# Reading a nanobody interface with a DUF2750 protein

The nanobody covers a mostly helical surface of its target, a DUF2750 domain-containing protein from Cytophagales, where acidic side chains lie among hydrophobic ones.

Target sequence: MKAKKGSLNPSTVQEIPLALSKENVKWLLKDIINGQSKYTHFDFAEWCYRQMAPIIQQDIELEDIGIESDVWEVICDVDAQWELFLVNTLPHQELIRADFSQVRLPLDWFSSWYKKLEK

Starting nanobody: DVQLVESGGGLVQPGGSLRLSCAASGRTFSVAIMGWFRQAPGKEREFIGAIAWYLDNTYYALSEKGRFTISRDNSKNTLYLQMNSLRPEDTAVYYCAAKYGGLSLSENYYDYWGQGTLVTVSS

Backbone model:
Amino acid sequence: MKAKKGSLNPSTVQEIPLALSKENVKWLLKDIINGQSKYTHFDFAEWCYRQMAPIIQQDIELEDIGIESDVWEVICDVDAQWELFLVNTLPHQELIRADFSQVRLPLDWFSSWYKKLEK
Amino acid sequence: DVQLVESGGGLVQPGGSLRLSCAASGRTFSVAIMGWFRQAPGKEREFIGAIAWYLDNTYYALSEKGRFTISRDNSKNTLYLQMNSLRPEDTAVYYCAAKYGGLSLSENYYDYWGQGTLVTVSS
Repeated sequence: MKAKKGSLNPSTVQEIPLALSKENVKWLLKDIINGQSKYTHFDFAEWCYRQMAPIIQQDIELEDIGIESDVWEVICDVDAQWELFLVNTLPHQELIRADFSQVRLPLDWFSSWYKKLEK
Repeated sequence: DVQLVESGGGLVQPGGSLRLSCAASGRTFSVAIMGWFRQAPGKEREFIGAIAWYLDNTYYALSEKGRFTISRDNSKNTLYLQMNSLRPEDTAVYYCAAKYGGLSLSENYYDYWGQGTLVTVSS
């Protein structure tokens, strides 16, 4: 990993002070689905990236840190879908500005991720 | 780690179709994005498109204009590129690539690359 999306620290990104766990991911997803989250979709996507990046960069095995495979697959997909959504929906000018606080993913994507974790 | 092997390249006439395959092995189940690139003789490597692993959303470079379709078969750990209405300008070596996620779709951010498969479009 040579560079990170959102590695700039703009005033528009709010830190989510939660550890990576299935319970916390489900809680964050449910809050977004219900329209009650104080975090933007950008805040959540950045949180997913921040959880996964060290694991990838250090080639850590998931079993060594106790992360279930479904949790891992969800946070990685959130990060991937966020990037694809940005490039599919925003003009290049807005991608350069790196201010995504108003960007919203389809809510049915959050429902799909939540349902994956119920099993 | 991840190993990628492309296949399906060959000679095809203009207007024809070809489906490329990319067999993946290793930890590809946890890879977040897979993509296709191509490099024509004497040109820079060009991004074609990418697909995410769980939700099957794709992104295509504007230049391909709907002639190419990317798909995955997760049960076979295989990525596909369906190419239709082929033109001589599509002649290139085609590469699949993979990254764990969180980064730009630029080729500099893909960690794993296949060897490439040659597609020649000529009458």

All structures and effects here are model predictions, untested by experiment. Numbering runs sequentially along each chain, not by an antibody scheme. Each design is built from and compared with the parent, the best design so far.

## 1. Ser30Ile and Gly101Leu

Ser30Ile in CDR1 and Gly101Leu in CDR3 improve predicted binding and are carried forward. Ser30 only grazes target Trp72 and Cys76, whereas isoleucine rests against target Ile56, a natural hydrophobic pairing. Position 101 makes light contact before and after. The binder also repositions, bringing its Arg27 to the backbone of target Ile60 and its Phe29 to target Glu61, so neither substitution can take sole credit.

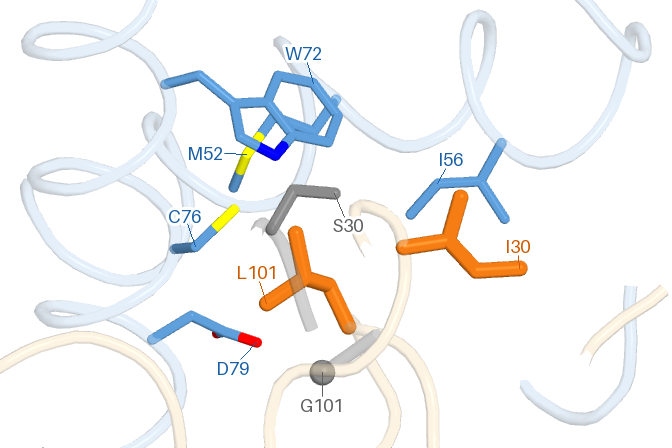
Ser30Ile and Gly101Leu (old side chains gray, new orange) with target Met52, Ile56, Trp72, Cys76 and Asp79 (blue). These views use one predicted model apiece and draw its polar contacts as dashes; a bond that most other predictions lack is treated as absent in the text.

## 2. Tyr109Val

Tyr109Val in CDR3 ranks worse, so the parent stays. The tyrosine lies against target Lys2, which the shorter valine appears unable to reach. The binder settles differently, its Tyr54 gaining contacts while its Arg27 and Phe29 lose some, so the cost may extend beyond this position.

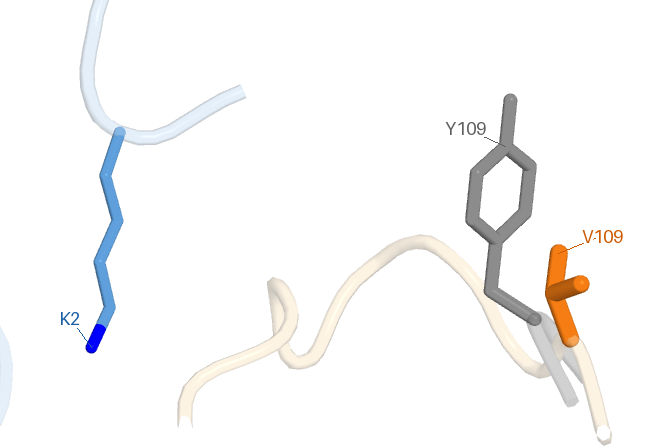
Tyr109Val with target Lys2.

## 3. Ala32Lys and Tyr100Lys

With Ala32Lys and Tyr100Lys, the design comes out ahead in the prediction and becomes the parent. In CDR1, Ala32 merely brushes target Ala80. Lysine lies against that residue and forms salt bridges to target Asp79 and Glu83, despite the like charge of target Lys5 nearby. In CDR3, position 100 loses its contact with target Ile56. Charge pairing is the likely benefit, although the substitutions are not tested separately.

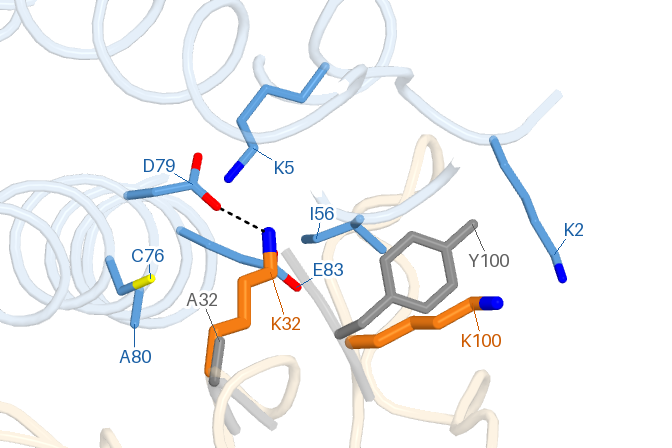
Ala32Lys and Tyr100Lys with target Lys5, Ile56, Asp79, Ala80 and Glu83.

## 4. Trp53Gln

Trp53Gln in CDR2 gives a predicted gain and is kept. Neither the bulky aromatic residue nor its polar replacement touches the target consistently in this comparison, so the contacts do not explain the result.

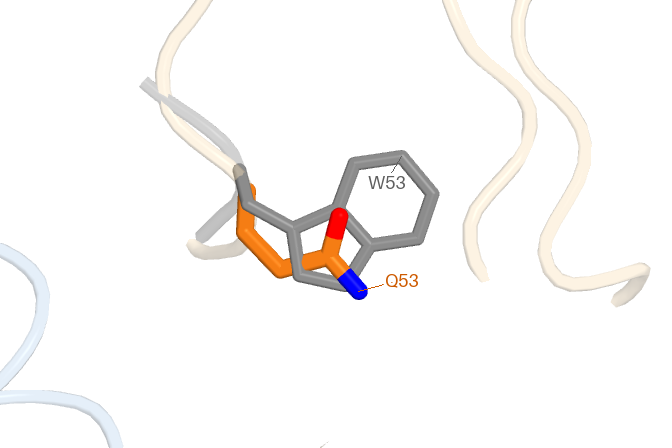
Trp53Gln, with no target residue close enough to draw.

## 5. Tyr54Thr

The predicted effect of Tyr54Thr in CDR2 is negative, and tyrosine stays. Its contacts with target Glu73 and Cys76 give way to a hydrogen bond with target Asp77, and the CDR3 backbone gains bonds to target Asp79 and Glu83. Extra hydrogen bonds evidently do not guarantee improvement, perhaps because polar groups must shed water to form them.

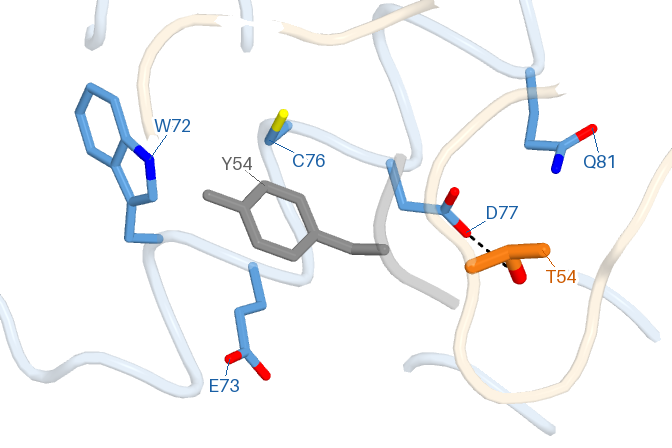
Tyr54Thr with target Glu73, Cys76 and Asp77.

## 6. Arg27Tyr and Phe29Met

Arg27Tyr and Phe29Met, both in CDR1, reduce predicted binding and are dropped. Arg27 hydrogen-bonds to the backbone of target Gln58 and Ile60, while tyrosine only skims target Asp59. Phe29 nestles among target Glu61, Leu62, Ile65 and Trp72, where flexible methionine finds no lasting hold. Either loss could be responsible.

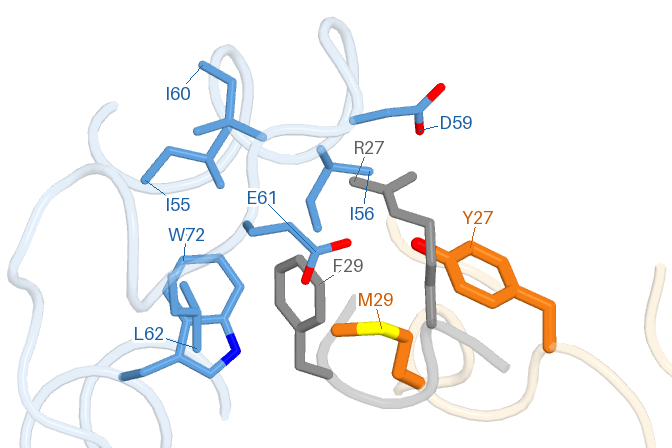
Arg27Tyr and Phe29Met with target Asp59, Ile60, Glu61, Leu62 and Trp72.

## 7. Thr58Val

Thr58Val in CDR2 ranks better and joins the parent. Replacing a hydroxyl with a methyl group preserves the shape, but a hydrogen bond to target Gln81 disappears and no contact replaces it. That bond seems dispensable, though the contacts leave the gain unexplained.

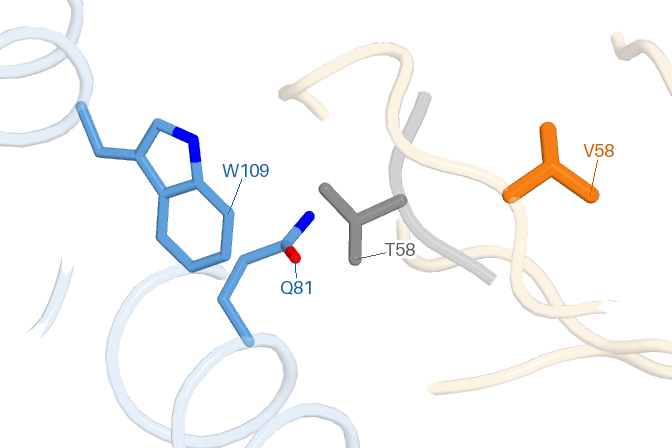
Thr58Val with target Gln81 and Trp109.

## 8. Leu55Asp, Asn57Ser, Tyr59Thr and Gly102Glu

Combining Leu55Asp, Asn57Ser and Tyr59Thr in CDR2 with Gly102Glu in CDR3 brings a predicted loss, and the parent stands. Leu55 lies against target Trp109 and Trp113; aspartate gives up both and puts negative charge beside target Asp77. Ser57 still bonds to target Gln81 but loses target Trp109, Thr59 loses target Leu84, and Glu102 makes only glancing contacts. Lost hydrophobic contact and charge repulsion plausibly both contribute.

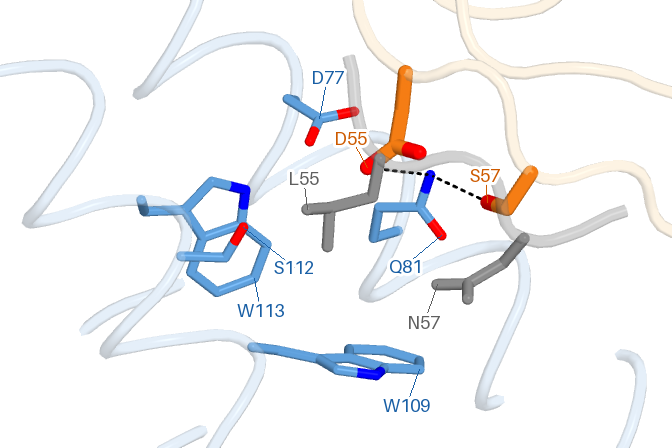
Leu55Asp and Asn57Ser with target Asp77, Gln81, Trp109 and Trp113.

## 9. Lys32Tyr, Ile51Lys, Gly102Phe and Ser104Phe

The design carrying Lys32Tyr, Ile51Lys, Gly102Phe and Ser104Phe comes out far behind in the prediction and is discarded. Tyr32 hydrogen-bonds to target Asp79 but cannot replace the lysine's salt bridges. Lys51 loses a faint contact with target Leu84 and puts charge at a normally hydrophobic position. Phe102 meets target Glu83, and Phe104 reaches target Ala3, Val87 and Leu95. These aromatic contacts apparently fail to offset the costs, which cannot be assigned to one substitution.

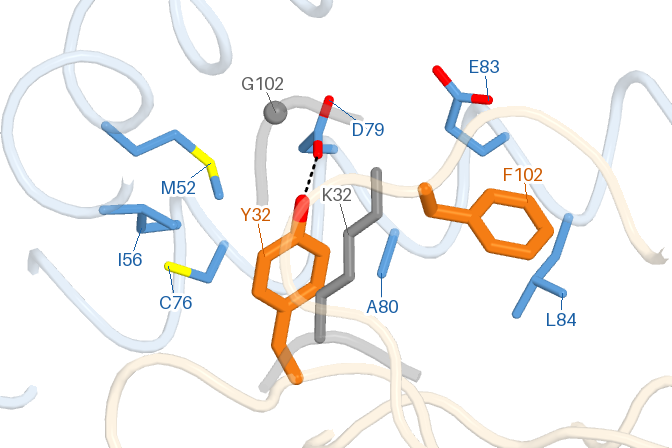
Lys32Tyr and Gly102Phe with target Met52, Cys76, Asp79, Ala80 and Glu83.

## 10. Phe29Leu and Asn57Arg

Predicted binding is greatly reduced by Phe29Leu with Asn57Arg, and neither is kept. Leu29 retains contact with target Trp72 but loses the backbone hydrogen bond to it, along with target Glu61 and Leu62. Arg57 stays against target Trp109 without asparagine's hydrogen bond to target Gln81. As in design 6, position 29 seems to prefer an aromatic ring, though it never changes alone.

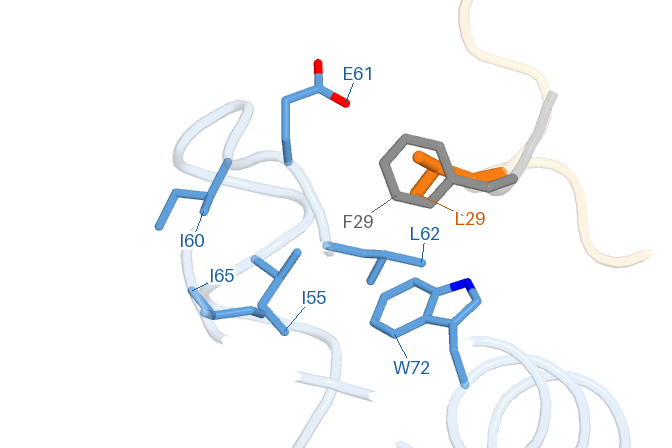
Phe29Leu with target Glu61, Leu62, Ile65 and Trp72.

## 11. Val31Ile, Tyr54Gly, Leu103Phe and Ser104Gly

Together, Val31Ile, Tyr54Gly, Leu103Phe and Ser104Gly have a positive predicted effect, making a new parent. In CDR3, Leu103 and Ser104 hardly engage the target. Phe103 now spreads across target Glu83, Leu86 and Val87, while Gly104 makes a backbone hydrogen bond to that glutamate, perhaps helped by glycine's flexibility. Gly54 keeps a backbone bond to target Asp77 while shedding the tyrosine's contacts with target Trp113 and Lys116. Position 31 loses a marginal contact with target Cys76.

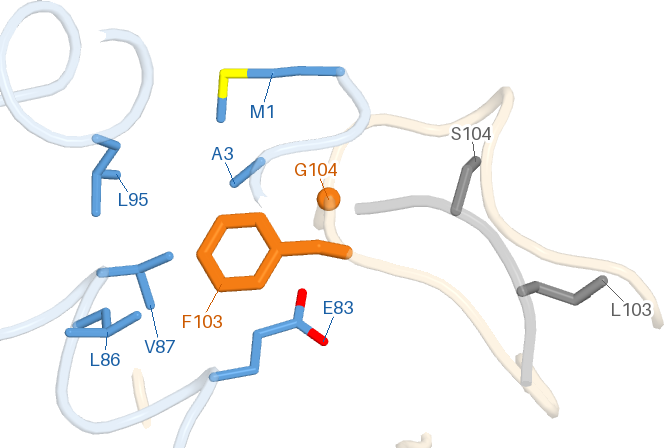
Leu103Phe and Ser104Gly with target Glu83, Leu86 and Val87, the old binder overlaid on the new pose.

## 12. Tyr59Asp

Tyr59Asp ranks worse and is set aside. The tyrosine covers target Val87 and Asn88, whereas aspartate makes no stable contact. Binder Tyr60 takes over those partners without rescuing the design. A short, charged side chain probably suits this uncharged patch poorly.

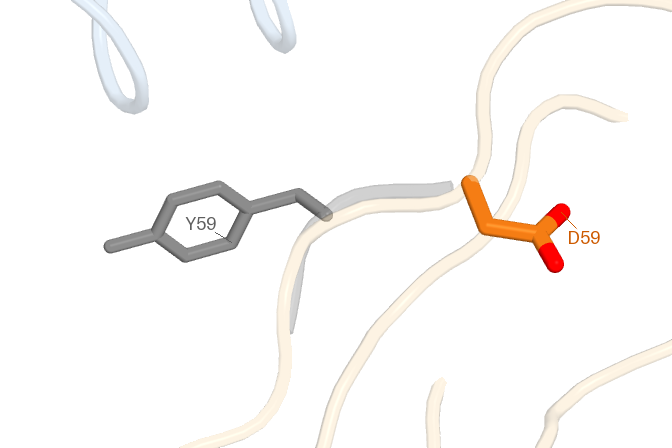
Tyr59Asp, the old binder overlaid on the new pose, with no target residue near enough to draw.

## 13. Phe103Leu and Gly104Ser

The reversions Phe103Leu and Gly104Ser produce a predicted loss, so the parent remains. Leu103 forms a backbone hydrogen bond with target Lys5 but leaves the patch around target Leu86 and Val87, and Ser104 loses the bond to target Glu83. Undoing just this half of design 11 supports the value of Phe103 and Gly104 as a pair, without separating them.

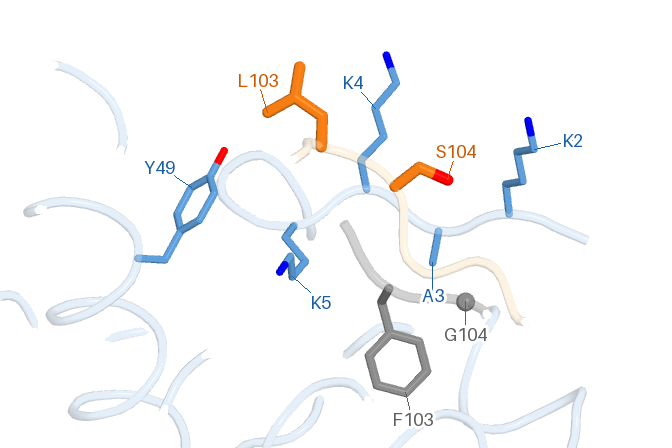
Phe103Leu and Gly104Ser with target Lys2, Ala3 and Lys5, the old binder overlaid on the new pose.

## 14. Arg27Val, Gln53Asn, Lys99Arg and Gly102Asn

The combination of Arg27Val, Gln53Asn, Lys99Arg and Gly102Asn ranks far worse and is dropped. Valine forfeits Arg27's salt bridges to target Asp59 and Glu61 and its bond to the backbone of target Ile60. Arg99 preserves the salt bridge to target Glu83, while binder positions 53 and 102 remain peripheral. Removing Arg27 is the likeliest cause, although binder Lys32 and Ile33 also lose close contact with target Glu83.

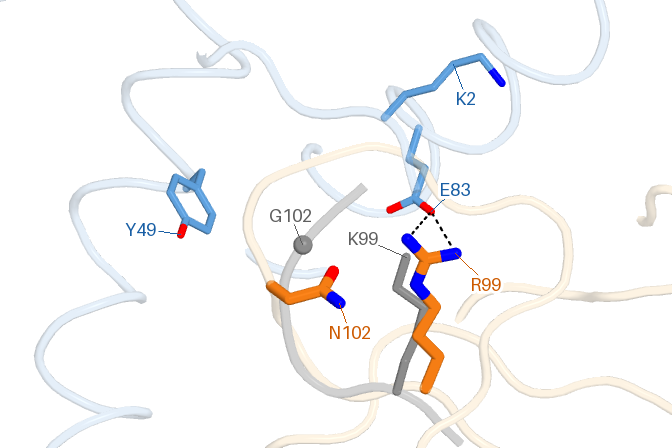
Lys99Arg and Gly102Asn with target Lys2, Tyr49 and Glu83.

## 15. Tyr59Leu

Tyr59Leu leaves predicted binding essentially unchanged, and the parent keeps tyrosine. Leucine maintains the contacts with target Val87 and Asn88 and adds target Leu84. Set beside design 12, this suggests that hydrophobic bulk matters more here than the ring or its hydroxyl.

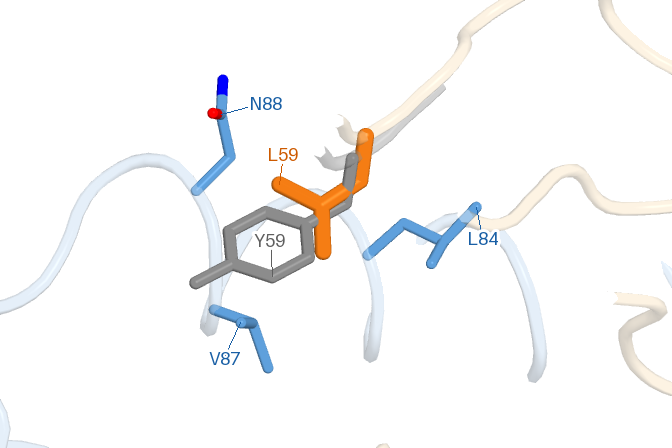
Tyr59Leu with target Leu84, Val87 and Asn88.

## 16. Lys99His

Lys99His in CDR3 causes a large predicted loss and is not kept. Lysine forms a salt bridge with target Glu83, which histidine, shorter and mostly neutral, scarcely reaches. Binder Phe103 also loses contact with target Val87. This lone substitution points to a need for a long, positively charged side chain.

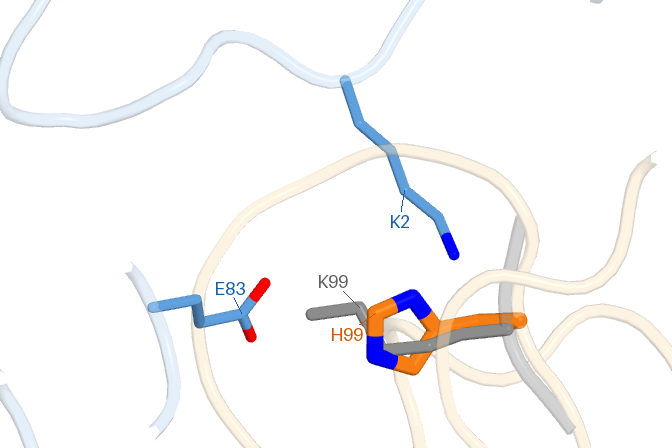
Lys99His with target Lys2 and Glu83.

## The resulting nanobody

Design 11 is the best overall and ranks far better than the start, with a confidently predicted interface. It carries Ser30Ile, Val31Ile, Ala32Lys, Trp53Gln, Tyr54Gly, Thr58Val, Tyr100Lys, Gly101Leu, Leu103Phe and Ser104Gly.

Final sequence: DVQLVESGGGLVQPGGSLRLSCAASGRTFIIKIMGWFRQAPGKEREFIGAIAQGLDNVYYALSEKGRFTISRDNSKNTLYLQMNSLRPEDTAVYYCAAKKLGFGLSENYYDYWGQGTLVTVSS

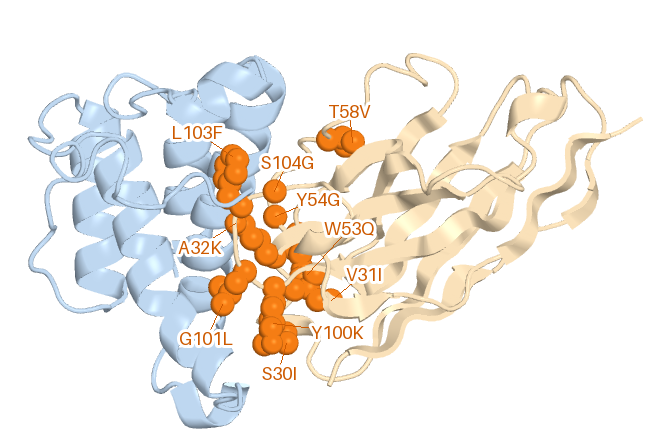
The final complex, with the target pale blue, the binder pale orange and side chains that differ from the start as orange spheres.

## What this target wants

The predictions favor long, positive binder side chains facing the target's acids: Lys99 at Glu83, Lys32 at Asp79 and Glu83, and Arg27 at Asp59 and Glu61. Of these, only Lys99 is tested alone.

They also favor covering the neighboring hydrophobic surface: Phe29 by target Leu62 and Trp72, Ile30 on target Ile56, Leu55 against target Trp109 and Trp113, and Phe103, paired with Gly104, over target Leu86 and Val87. Binder position 59 accepts tyrosine or leucine, while Asn57 supplies a hydrogen bond to target Gln81.

The modelled results argue against removing those positive charges, placing aspartate at binder positions 55 or 59, and shrinking the binder's aromatic residues at 29, 103 or 109. Added hydrogen bonds or aromatic contacts elsewhere are no assurance of a predicted gain.